Student: The target is NAD(+) ADP-ribosyltransferase from Anaeramoeba flamelloides, with this sequence: MSFQKSTITNNQETEIEKKKKRVPVSSASTYKSKGQVFERDCEIFSCMLNQTNINSNNNKYYEIQIIEIGNGFILFTHWGRVGSNGYTNEKSYEKEDVCIEEFKKKFFQKTANRWNDRANFKCVQRKYNMLEIDY

The starting minibinder is: NLVRRAIRKSIRKIESLMARYRAMDVKDEDAKRRIEKAMRNYERLASDFKTARGERLLDILDALENIAEILEVEVKGLEQ

All structures and effects here come from a structure prediction model, and real binding may differ.

Imagine a mutant that differs from the starting binder only by N66I. How would its affinity compare?

Tutor: It is predicted to be much lower. N66, on the binder's third helix, lies against target W79 and hydrogen bonds to target K110. Isoleucine cannot make that bond, which may be why the mutant has no reliable placement.

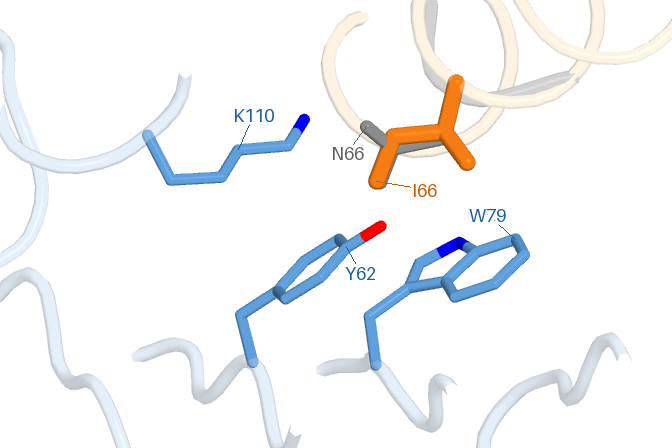
N66I on the earlier design's pose near target Y62, W79 and K110, with the old side chain gray, the new one orange and target residues blue. Throughout, dashed lines are the polar contacts of just the one model drawn; the discussion ignores those that don't recur across predictions.

Student: Does D30Y give the target a stronger partner than the baseline, our best design so far?

Tutor: No, the prediction is a weaker one. D30, on the second helix, only grazes target S92, and tyrosine finds no lasting contact. So small a change in contacts hardly explains the loss.

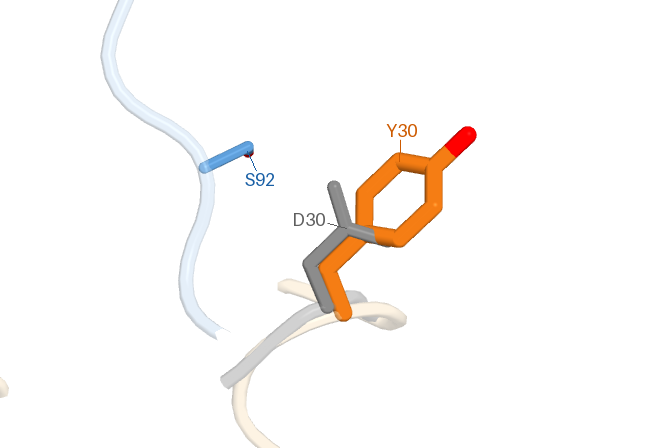
D30Y with target S92.

Student: True or false: E74L changes binding very little.

Tutor: False; modelled binding deteriorates sharply. E74, on the third helix, just brushes target K91, yet with leucine the binder has no dependable pose. An acid may help near that lysine, though the contact is too slight to settle it.

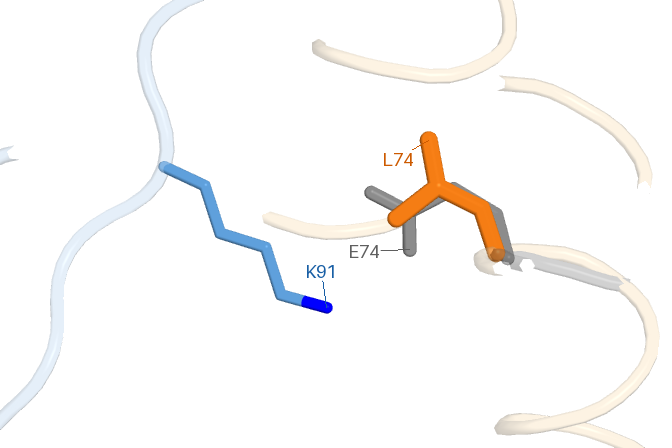
E74L on the earlier design's pose, with target K91.

Student: What does E74W do to the strength of the complex?

Tutor: It is expected to weaken it. The binder sits differently, with tryptophan skimming target Y87 where glutamate skimmed target K91. Both hydrophobic replacements remove a negative charge, which may be their shared problem.

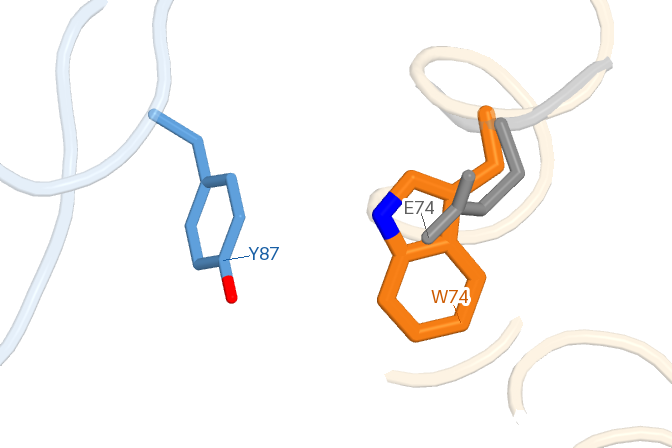
E74W with target Y87, the old binder laid onto the new pose.

Student: Suppose the only change is E69H. Where does affinity go?

Tutor: Far down, in the prediction. E69, on the third helix, forms a salt bridge with target K106 and a hydrogen bond with target Q109. Histidine rests against Q109 and still bonds to it, but loses the bridge, suggesting that charge is what counts here.

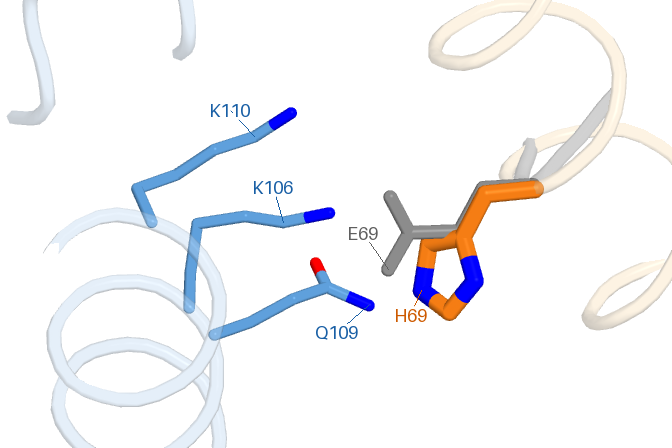
E69H with target K106, Q109 and K110.

Student: Would I70L make a stronger partner?

Tutor: No, a computed equivalent. I70, on the third helix, nestles against target W79 and N89. Leucine keeps only the N89 contact, so a similar hydrophobic side chain seems to suffice. The baseline keeps isoleucine.

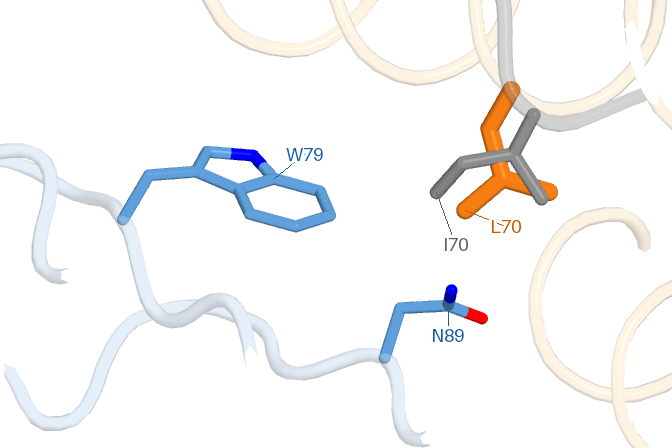
I70L with target W79 and N89.

Student: True or false: R34S/K37D leaves binding much as it is.

Tutor: False; predicted binding falls steeply. Both sit on the second helix, where R34 leans on target K91 despite their like charges, and K37 hydrogen bonds to target T88, including its backbone. The shorter replacements may not reach these partners, and no convincing pose emerges. Neither substitution can be blamed alone.

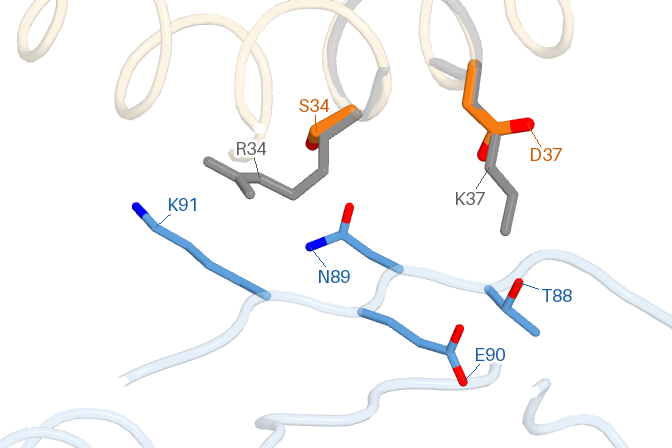
R34S/K37D on the earlier design's pose, with target T88, N89, E90 and K91.

Student: How does V73E affect the complex?

Tutor: It greatly strengthens the modelled complex. V73, on the third helix, makes only glancing contact with target K91, whereas glutamate forms a salt bridge with target K106. Binder E69 loses its hydrogen bond to target Q109, but the new charge pair apparently outweighs that. V73E joins the baseline.

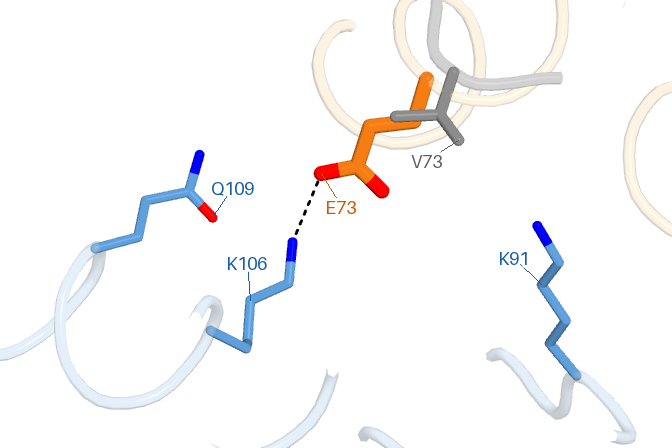
V73E with target K91, K106 and Q109.

Student: Picture that new baseline with R34K/K37S. How does affinity compare?

Tutor: It is expected to be much lower. The binder has no trustworthy placement, so neither R34's contact with target K91 nor K37's bonds to target T88 have a clear successor. Keeping a positive charge at 34 is not enough in this pairing.

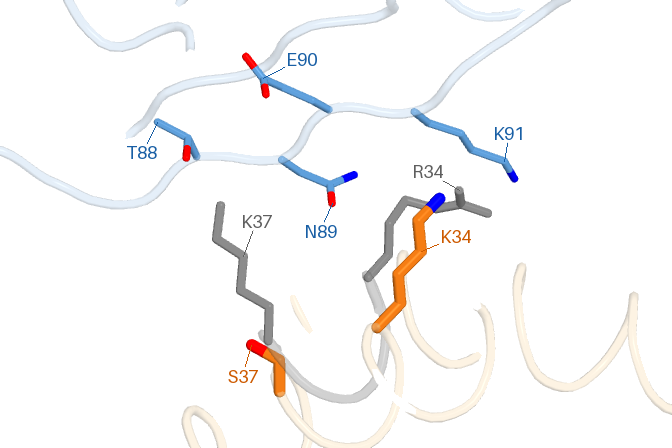
R34K/K37S with target T88, N89, E90 and K91.

Student: Does the target get a stronger partner with N66W?

Tutor: No, a far weaker one by prediction. As with isoleucine, the pose becomes uncertain. Tryptophan is bulky and cannot accept a hydrogen bond from target K110 as asparagine can, so this spot beside target W79 seems to need a compact polar group.

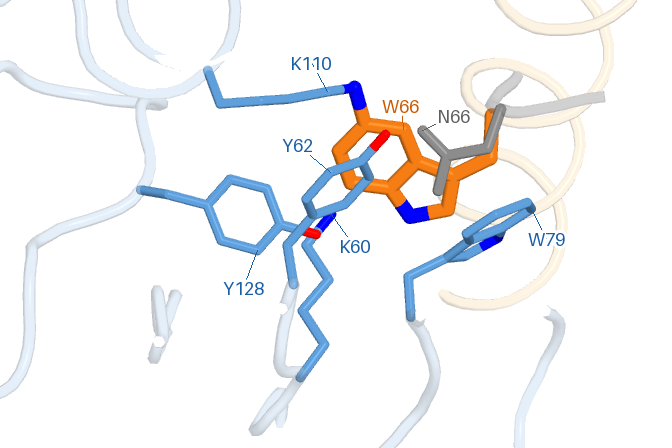
N66W with target K60, Y62, W79, K110 and Y128.

Student: True or false: R34G makes little difference.

Tutor: False; computed binding deteriorates badly. Glycine loses the contact with target K91, and although binder E74 now bridges to that lysine and binder N66 meets target Y62, these do not compensate. With R34 changed alone, we can infer that its long side chain matters despite the like charge, though glycine may also loosen the helix.

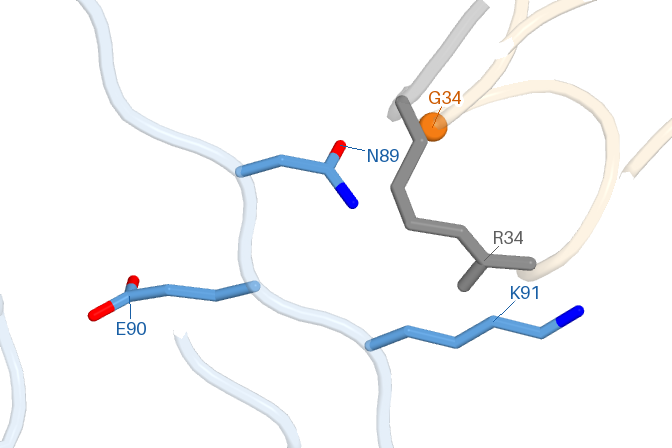
R34G with target N89, E90 and K91.

Student: What happens to the complex with L58E?

Tutor: It is predicted to get stronger. On the third helix, leucine brushes target S56 and N57, while glutamate brushes target S56 and N58. A polar side chain may suit this polar edge, but no new bond explains the gain. L58E is carried forward.

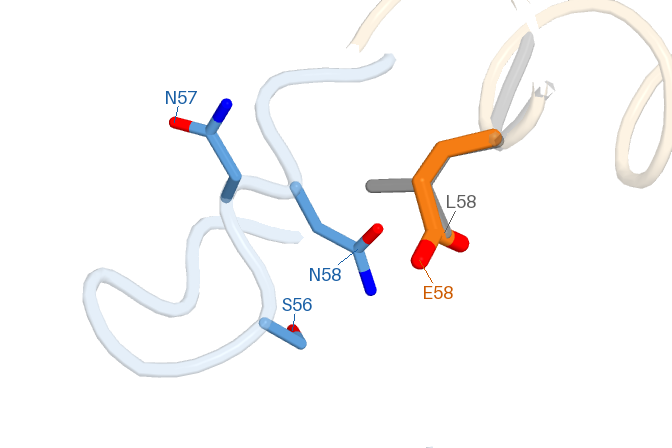
L58E with target S56, N57 and N58.

Student: Imagine adding R34F/E69R. How would affinity compare?

Tutor: Modelled affinity is far lower. In this baseline, binder E69 bridges to target K106 and K110, and R34 rests on target K91. The mutant shifts pose, and neither new residue holds a contact. Arginine would plausibly repel those lysines, but the two effects cannot be separated.

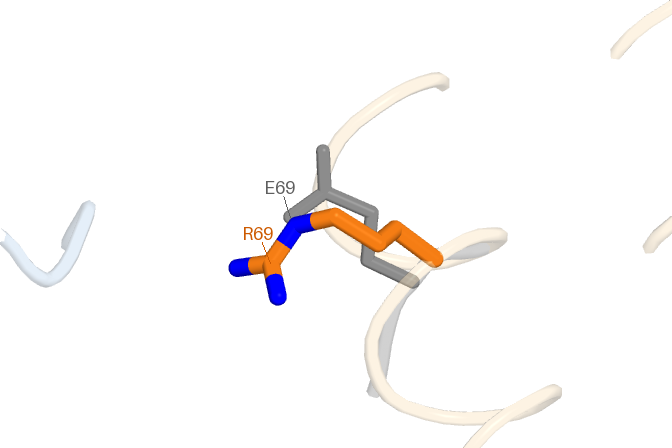
E69R, with the old binder laid onto the new pose and no target residue close enough to draw.

Student: Is A38Q/D62S a stronger partner than the baseline?

Tutor: Yes, it is expected to be. On the second helix, A38 has no stable contact, while the longer glutamine hydrogen bonds to the backbone of target T88. On the third, serine replaces D62's packing and salt bridge to target K60 with a hydrogen bond. Binder N66 also gains contact with target Y62. Both substitutions enter the baseline, and the credit belongs to the pair.

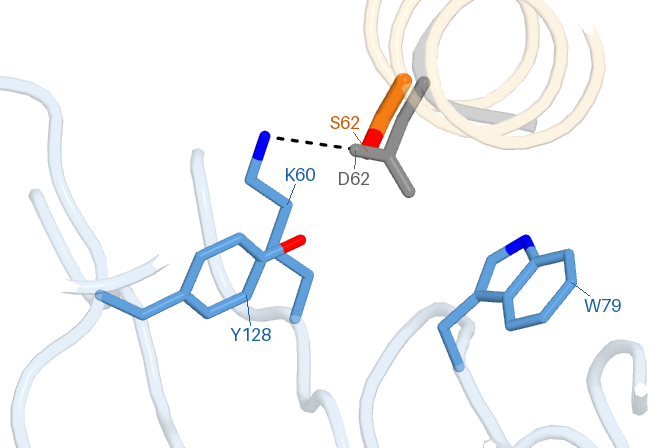
D62S with target K60, W79 and Y128.

Student: True or false: L45Q/E74D barely alters binding.

Tutor: False; predicted binding drops a great deal. L45, on the second helix, lies against target Y87, and glutamine hydrogen bonds to it instead. D74 gains a salt bridge with target K91, which E74 only grazes. However, binder A63 stops packing against target Y87, as does binder D59 against target R81. The new polar bonds may not repay the lost packing, though either substitution could be responsible.

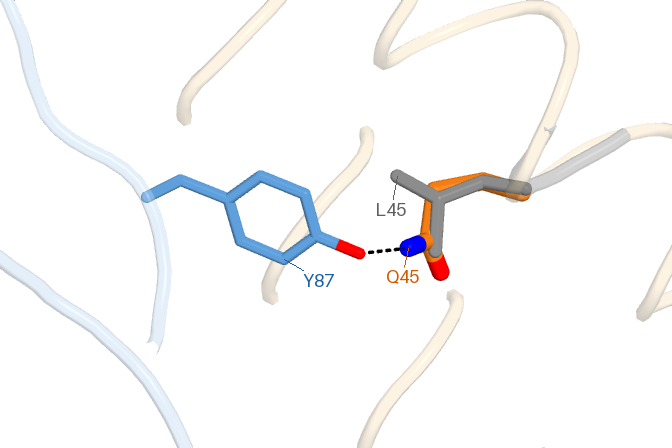
L45Q with target Y87.

Student: What does A63S do to the strength of the complex?

Tutor: Nothing notable in the model. Alanine and serine both fit against target Y87 from the third helix, so small size may be enough here. The baseline retains alanine.

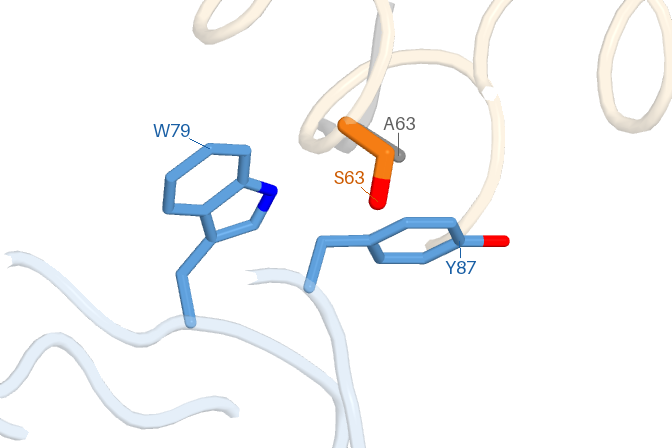
A63S with target W79 and Y87.

Student: Take the baseline with K37Y/E58Q. How does affinity compare?

Tutor: It is predicted to be roughly unchanged. Tyrosine gives up K37's hydrogen bonds and merely skims target T88, while binder Q38 gains a bond to target N89, perhaps compensating. Binder Q58 stays lightly against target S56 and N58, adding N57. In this pairing neither original charge looks essential, and the baseline stands.

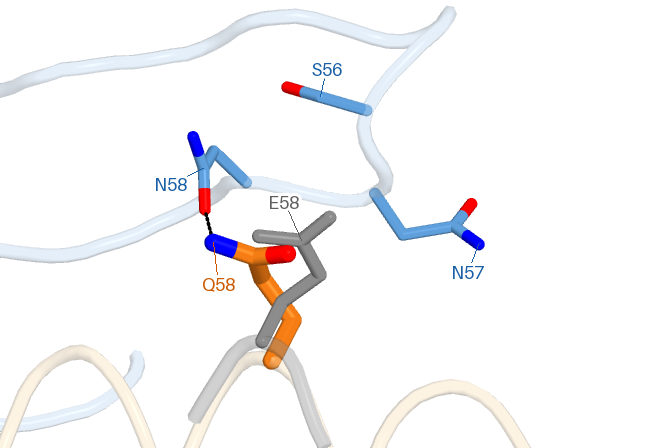
E58Q with target S56, N57 and N58.

Student: Which design is best overall?

Tutor: The one carrying A38Q/L58E/D62S/V73E, which has a confidently modelled interface and is predicted to bind far better than the start.

Its sequence is: NLVRRAIRKSIRKIESLMARYRAMDVKDEDAKRRIEKQMRNYERLASDFKTARGERLEDILSALENIAEILEEEVKGLEQ

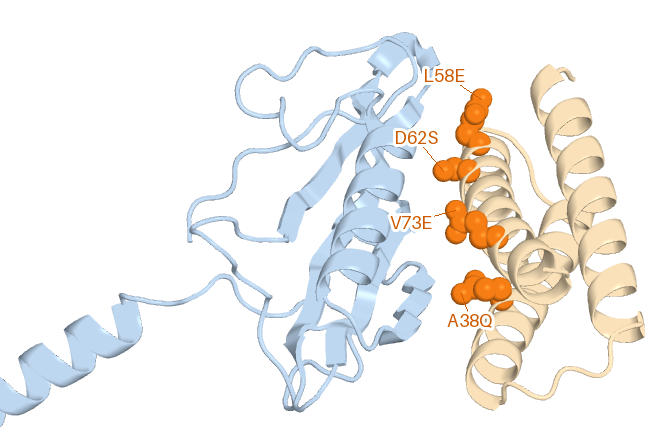
The final complex, with the target pale blue, the binder pale orange and side chains that differ from the start as orange spheres.

Student: What does this target want from a binder?

Tutor: The predictions favor acids facing its basic residues: binder E69 and E73 at target K106, with E69 also reaching K110. Binder E55 and D59 pair with target R81, though neither is varied here. A compact polar N66 fits beside target W79 and K110, with isoleucine or leucine at binder 70. Target Y87 is covered by binder N41, L45 and a small residue at 63.

The predictions also favor keeping binder R34 and E74 near target K91, a polar residue at binder 58, and the Q38/S62 pair, which hydrogen bonds to target T88 and K60. They argue against hydrophobic residues at binder 66 or 74, tyrosine at 30, removing the charge at 69, and trading packing around target Y87 for extra polar bonds.